The target was a three-helix bundle dimerization domain-containing protein from Rhodococcus.

Target sequence: MGKKKDDADSKEAAALSDIAAAIKNDFPHLTDDDVAAMIARAREDFYNRPIRDFIPLFVERRIRAQLTNQKE

Starting nanobody (VHH), numbered sequentially along the chain: QVQLVESGGGLVQAGGSLRLSCAASGSTSGIDVMGWYRQAPGKQRELVAAIIGRDTTIYGDFVKGRFTISRGNAKNTVYLQMNSLSVEDTAVYYCAAVVFHTPIDYDIYWGQGTQVTVSS

Co-folded model of the target and the binder:
């Protein structure tokens, strides 16, 4: 893999890590493994999308919608 | 289909300012992101700024507070206010719109680009 591709992957991964922390803070009964699995599944939905700058925000939005719809 | 028309590019002295405009037309109801990318010769296209959803904003690291993205009074218009410009900001600036067709399936549309040239 080229250096620029590795840097882009690292930025995406860092943003998703921040999102995981924010979700755990807002939904503290979820385990680290629960949140990691939710992120991995949501991220896979965007596999091979050519513009990835917004993927972490799209992933977060989908997870929070799922968690909100599951309450009650 | 979405059409994007940029304006406001040009030649400016270092330290100066420019304001870019982009208007979207066509099938605009599904637009979720509007924003700006740039591409300098020999470099890859990179994110400058975007508005996602209602009012979430994101900026490229190189912006360092110098640029501000905003919506116009018309829903499908965005502006990029660029202050404290330097030679490194010289590039073609592209308006971009992301349109969702399903919760996960989206397309991106690009404008023709507008040249920004910063002279020292």

All structures and outcomes here came from computed predictions, with nothing measured at the bench.

The first mutant changed the binder's Ile58 to Ser in CDR2 and Tyr106 to Phe in CDR3. The takeaway was that predicted binding deteriorated against the starting design, which served as the reference. Ile58 had rested on the target's Phe54, while Tyr106 had packed against target Phe46, Arg49 and Phe58 and hydrogen-bonded to the backbone of Ile51. The mutant could not be placed reliably. Serine offers little nonpolar surface and phenylalanine lacks tyrosine's hydroxyl, so either change could have been responsible. Neither was kept.

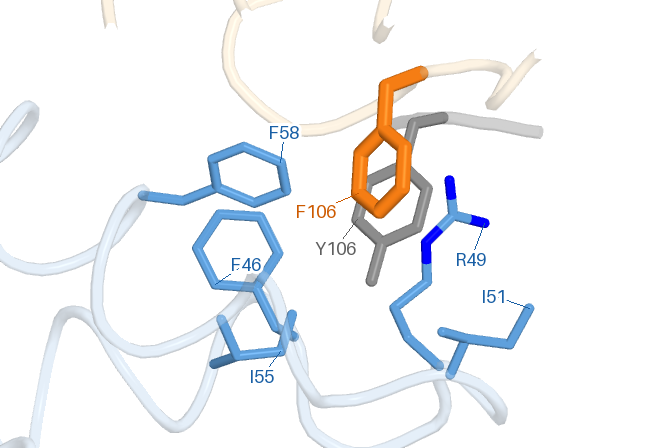
Tyr106 to Phe, with the old side chain in gray, the new one in orange, and target Phe46, Arg49, Ile51 and Phe58 in blue. The close-ups each come from a single predicted structure, whose polar contacts are dashed; the discussion ignores those that don't recur across predictions.

Gly53 to Ala in CDR2 and Pro103 to Asn in CDR3, when compared with the reference, produced roughly equivalent predicted binding. Binder position 53 only grazed the target's Arg61, before and after. Pro103 had brushed target Phe46 and Arg62, and asparagine retained just the light touch on Arg62. These marginal positions apparently tolerated modest substitutions, and the reference stayed as it was.

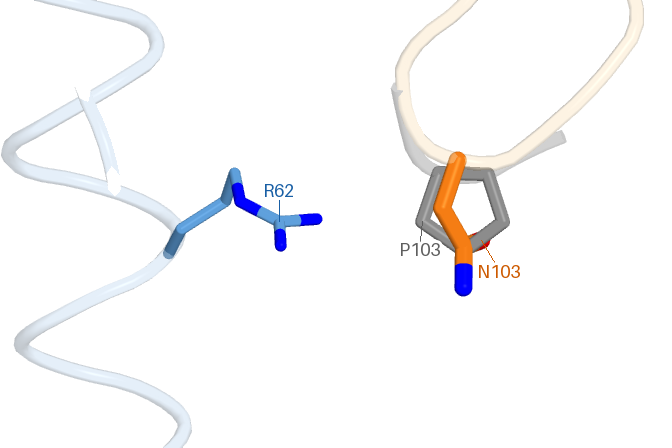
Pro103 to Asn in the binder, beside target Arg62.

Following Pro103 to Tyr and Asp105 to Gln, both in CDR3, the binder was predicted to bind more weakly. Asp105 had formed a salt bridge with Arg49 in a target loop, which neutral glutamine cannot reproduce. Tyrosine also added bulk and removed proline's constraint on the backbone. With no dependable pose for the mutant, these remained possible explanations only, and the pair was dropped.

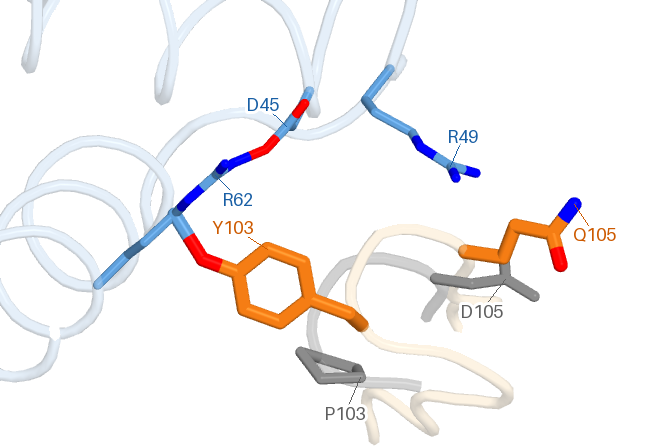
Pro103 to Tyr and Asp105 to Gln, with target Asp45, Arg49 and Arg62.

For Ile52 to Phe, alone in CDR2, the takeaway was that predicted binding held about steady. Isoleucine had lain against the target's helical residues Phe54 and Leu57. The larger ring kept both contacts and also reached target Phe58, but the extra packing brought no evident benefit, and Ile52 remained in the reference.

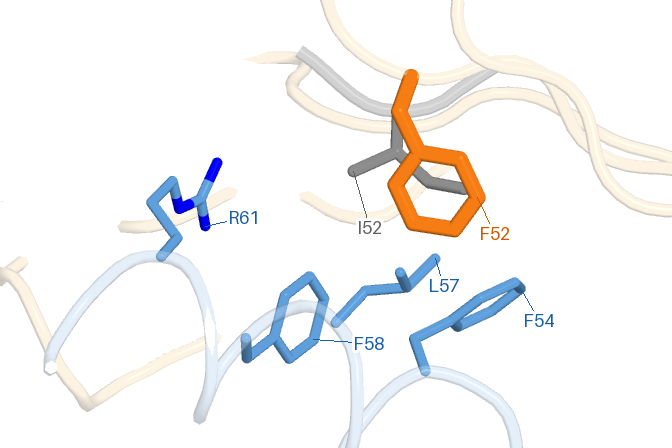
Ile52 to Phe, with target Phe54, Leu57, Phe58 and Arg61.

Gly53 to Glu in CDR2 and Tyr106 to Asp in CDR3, set against the reference, produced looser predicted binding. The modelling did not settle on a bound arrangement. Aspartate put a short, charged side chain where a ring had met the target's Phe46 and Phe58, plausibly an expensive exchange. Glutamate might have paired with target Arg61, which Gly53 had skimmed, but its own effect could not be separated. Both changes were left behind.

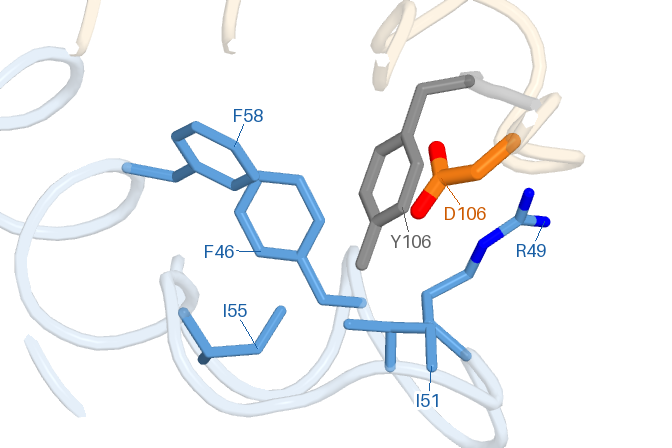
Tyr106 to Asp, with the mutant laid onto the reference pose beside target Phe46, Arg49, Ile51 and Phe58.

After Thr56 to Asp in CDR2 and Ile104 to Lys in CDR3, the binder was expected to hold the target more weakly. Thr56 had made only glancing contact with target Leu57, whereas Ile104 had nestled against target Asp45, Phe46 and Arg62. No trustworthy pose emerged. Lysine may have fitted poorly beside an aromatic ring and a positive arginine, despite the nearby acid, although the new charge at position 56 could also have hurt. The pair was rejected.

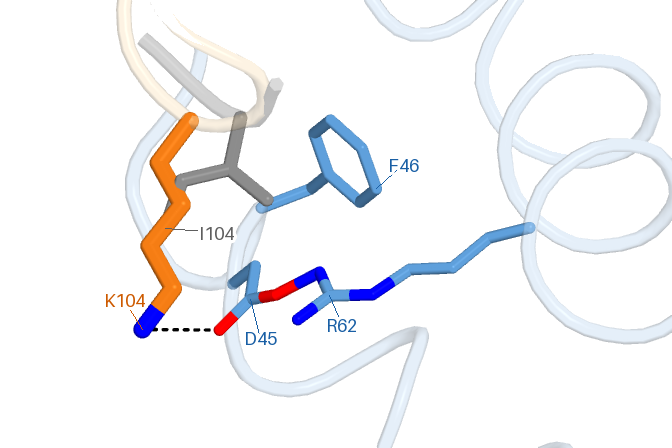
Ile104 to Lys, with target Asp45, Phe46 and Arg62.

For Phe100 to Arg with Tyr106 to Ile, both in CDR3, the upshot was that predicted binding deteriorated sharply. Both original rings had leaned on the target's Phe58, and the mutant had no well-defined placement. Removing them together probably stripped away much of the packing around that residue, and arginine may also have been repelled by target Arg61. Neither change was carried forward.

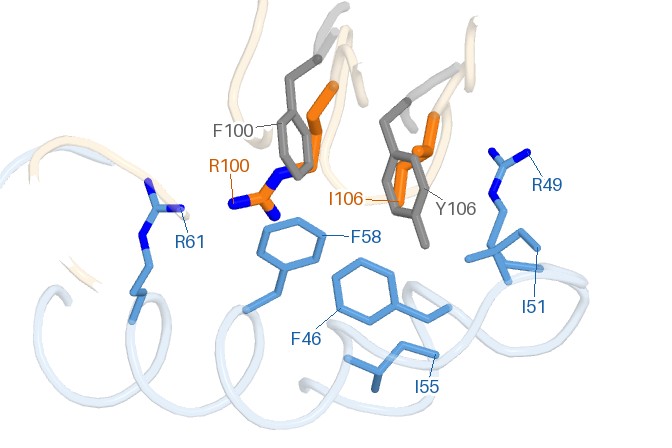
Tyr106 to Ile and Phe100 to Arg, with target Phe46, Arg49, Ile51, Phe58 and Arg61.

Ile58 to Glu in CDR2 and Pro103 to Asp in CDR3, compared with the reference, produced much looser predicted binding. The geometry of this complex was uncertain. Glutamate replaced a nonpolar contact with target Phe54 by a negative charge near target Asp53, a likely mismatch. Pro103 had contributed little direct contact, but an acid there might have added to the cost. The reference was retained.

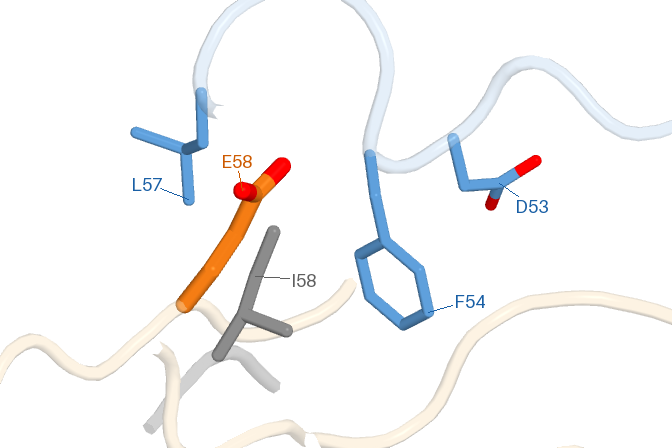
Ile58 to Glu, with target Asp53, Phe54 and Leu57.

Following Val99 to Pro and Ile104 to Thr in CDR3, the binder was modelled as binding more weakly. Val99 had no consistent target contact, so any harm from proline may have come through the shape of the loop. Threonine offered less nonpolar surface where Ile104 had met target Asp45, Phe46 and Arg62. There was no reliable pose in which to check either idea, and both changes were discarded.

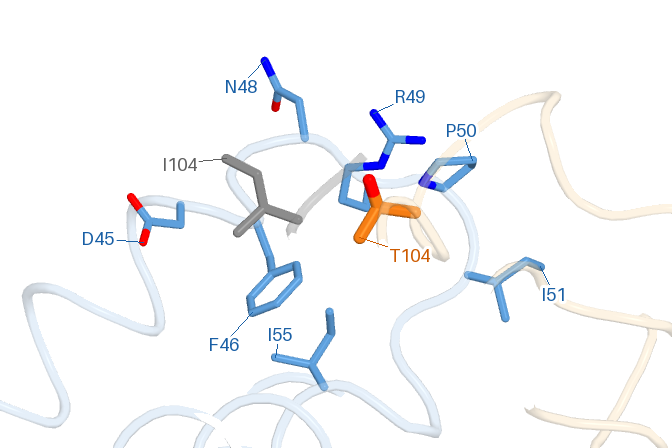
Ile104 to Thr, with the mutant laid onto the reference pose near target Asp45, Phe46, Arg49 and Ile51.

For Tyr106 to Arg on its own, the takeaway was a large deterioration in predicted binding. The mutant lacked a convincing pose and was set aside, but it isolated the importance of this CDR3 position. Tyrosine had combined aromatic packing with a hydrogen bond to the backbone of target Ile51. Arginine can donate hydrogen bonds too, yet it probably filled the space by target Phe46 and Phe58 poorly and brought a like charge toward Arg49.

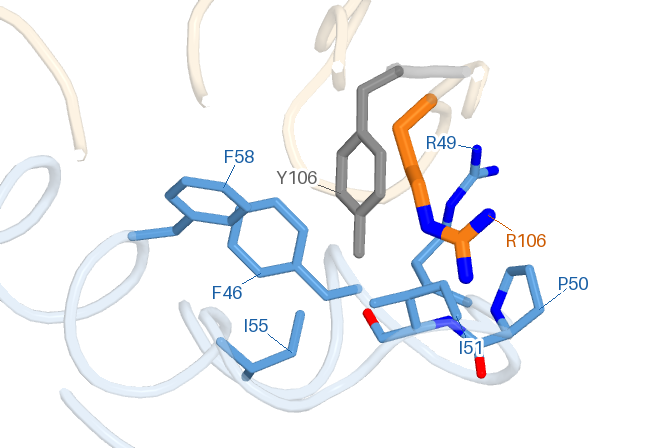
Tyr106 to Arg, with the mutant laid onto the reference pose among target Phe46, Arg49, Ile51 and Phe58.

Ile31 to Leu in CDR1 and Ile58 to Leu in CDR2, when compared with the reference, produced tighter predicted binding. Position 31 had no persistent target contact in either form, and position 58 sat against target Phe54 in both, so the contacts did not explain the gain. Leucine's different branching may have eased local packing or loop conformation at either site. This mutant became the reference.

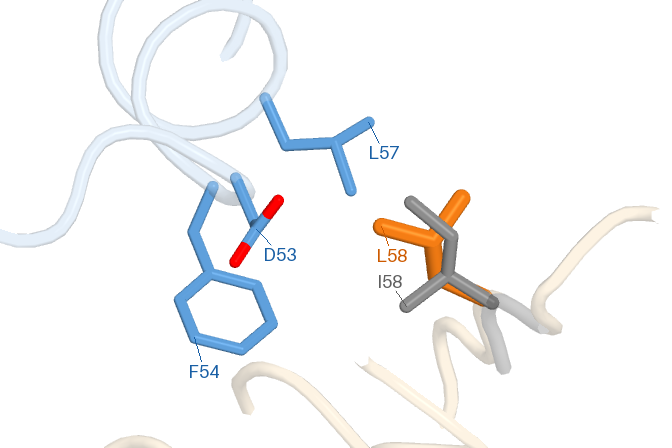
Ile58 to Leu, with target Asp53, Phe54 and Leu57.

Following Asp55 to Gly in CDR2 and Asp107 to Thr in CDR3, the binder was predicted to bind far more strongly. Neither position steadily touched the target before or after, but contacts shifted elsewhere. Binder Asp32 gained packing against target Arg61, binder Val33 reached target Leu57, and framework Gln44 hydrogen-bonded to target Lys4. Meanwhile, binder Leu47, Ile52 and Leu58 came away from target Phe54. The effect seemed indirect, perhaps arising from reduced negative charge or altered loop geometry. Both changes entered the reference, their separate contributions unknown.

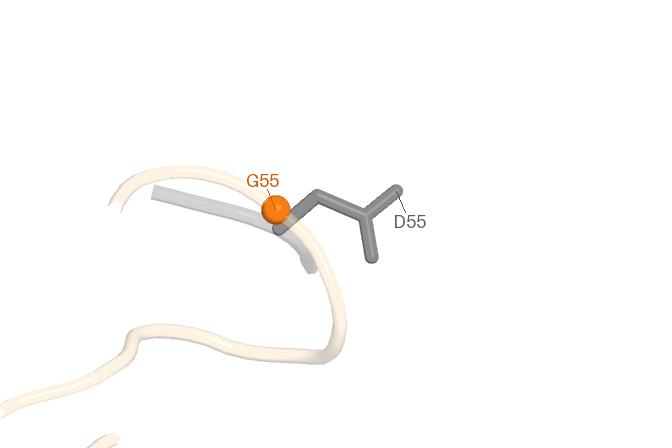
Asp55 to Gly, with the old binder laid onto the new pose and no target residue near enough to draw.

For Ala50 to Val in CDR2 with Ala96 to Pro in CDR3, the verdict was that predicted binding deteriorated greatly. Valine kept alanine's contact with target Phe54 and added Leu57, while proline turned a faint touch on Phe54 into full packing. Binder Trp110 gained contact with target Ile51, but binder Val33 lost target Phe54 and Leu57, and Gln44 lost its hydrogen bond. Extra bulk around Phe54 may have displaced neighbouring residues, or proline may have distorted the backbone. Both alanines stayed.

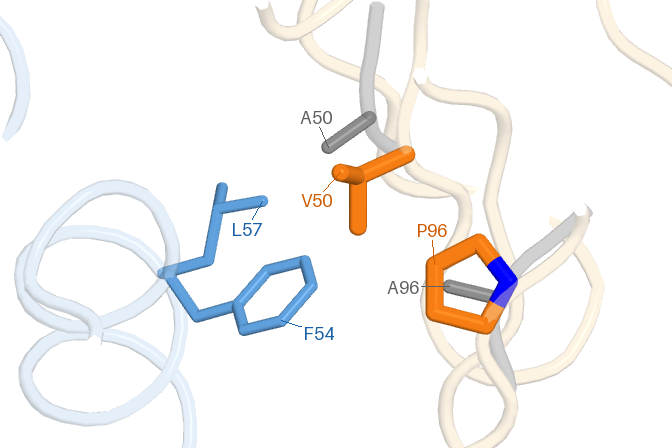
Ala50 to Val and Ala96 to Pro, with target Phe54 and Leu57.

Ile52 to Ser in CDR2, set against the reference, produced tighter predicted binding. Isoleucine had by then been contacting target Leu57 and Arg61, and serine kept only Leu57. Nearby, binder Arg54 gained packing and a salt bridge with target Glu60, although it also approached the like charge of target Arg64. The smaller side chain plausibly let CDR2 settle against the helix and form that ion pair. Ser52 joined the reference.

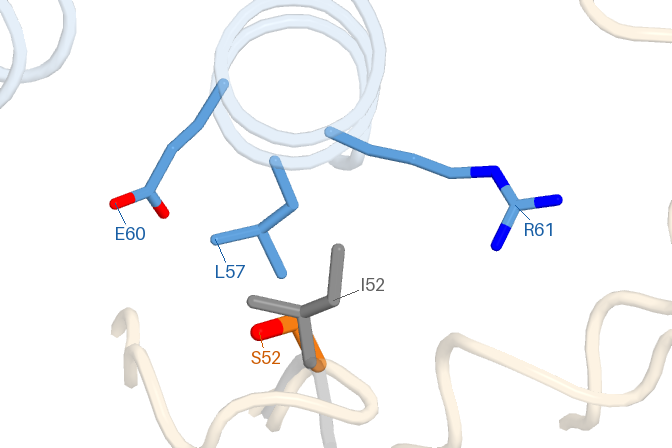
Ile52 to Ser, with target Leu57, Glu60 and Arg61.

After Val33 to Tyr in CDR1, the binder was predicted to bind far more weakly. Valine had fitted against target Phe54, Leu57 and Phe58. Tyrosine kept the latter two and hydrogen-bonded to the backbone of Leu57, but lost Phe54. Binder Asp32, Ser52 and Arg54 also lost their packing with target Arg61, Leu57 and Glu60, respectively. The large ring probably wedged the surfaces apart, outweighing its new bond, and Val33 was retained.

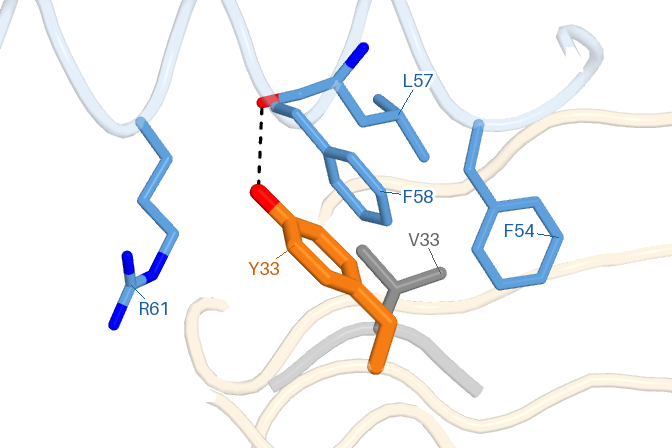
Val33 to Tyr, with target Phe54, Leu57, Phe58 and Arg61.

For Ser52 to Phe with Arg54 to Gln, both in CDR2, the takeaway was that predicted binding deteriorated. Phenylalanine extended contact from target Leu57 to Phe54 and Phe58, but glutamine made no lasting contact, giving up the salt bridge to target Glu60. Binder Thr56 lost its hydrogen bond to Glu60, and binder Asp32 and Val33 lost packing with target Arg61 and Leu57, although framework Leu47 regained Phe54. Since Phe52 had earlier matched isoleucine, which serine later beat, both the bulk and the missing charge could have mattered. Neither change was adopted.

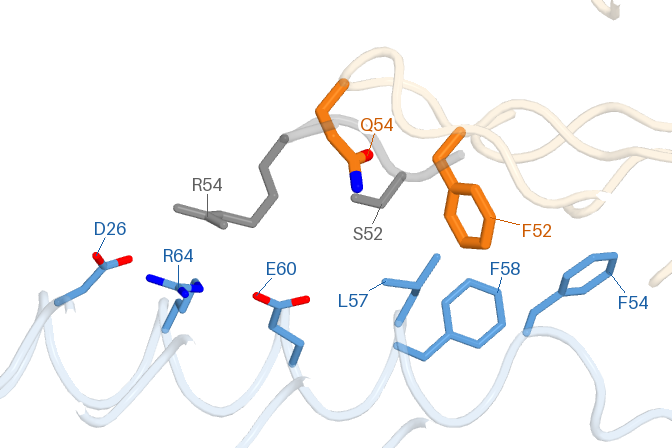
Ser52 to Phe and Arg54 to Gln, with target Phe54, Leu57, Phe58, Glu60 and Arg64.

The best design overall carried Ile31 to Leu, Ile52 to Ser, Asp55 to Gly, Ile58 to Leu and Asp107 to Thr. Its interface was modelled with confidence, and its predicted binding was far better than that of the starting nanobody.

Final sequence: QVQLVESGGGLVQAGGSLRLSCAASGSTSGLDVMGWYRQAPGKQRELVAAISGRGTTLYGDFVKGRFTISRGNAKNTVYLQMNSLSVEDTAVYYCAAVVFHTPIDYTIYWGQGTQVTVSS

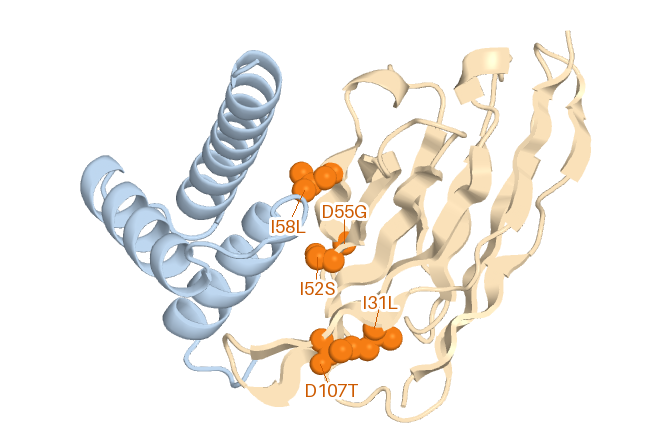
The whole final complex, with the target in pale blue, the binder in pale orange and side chains differing from the start as orange spheres.

The predictions favored a close nonpolar fit over the target's Phe54, Leu57 and Phe58, supplied by compact binder residues Val33, Ala50 and Val98, together with Leu58 and aromatic Phe100. Around target Phe46 they favored hydrophobic Ile104 and especially Tyr106, which in the final model hydrogen-bonded to target Arg49. Every mutant lacking that tyrosine fared worse. Binder Ile108 and Trp110 covered target Ile51, though neither was varied.

Along the polar edge, the preferred arrangement was a small Ser52, with binder Arg54 and Thr56 engaging target Glu60. Binder Asp32, Tyr37 and Asp61, also never varied, paired with target Arg61, Asp53 and Lys11, respectively. Neutral residues at binder positions 55 and 107 were favored as a pair. The clearest things to avoid in the binder were a bulky ring at 33 and arginine at 106. Paired changes also argued, less directly, against polar residues at 58 or 104, losing the ring at 100, and enlarging the alanines at 50 and 96.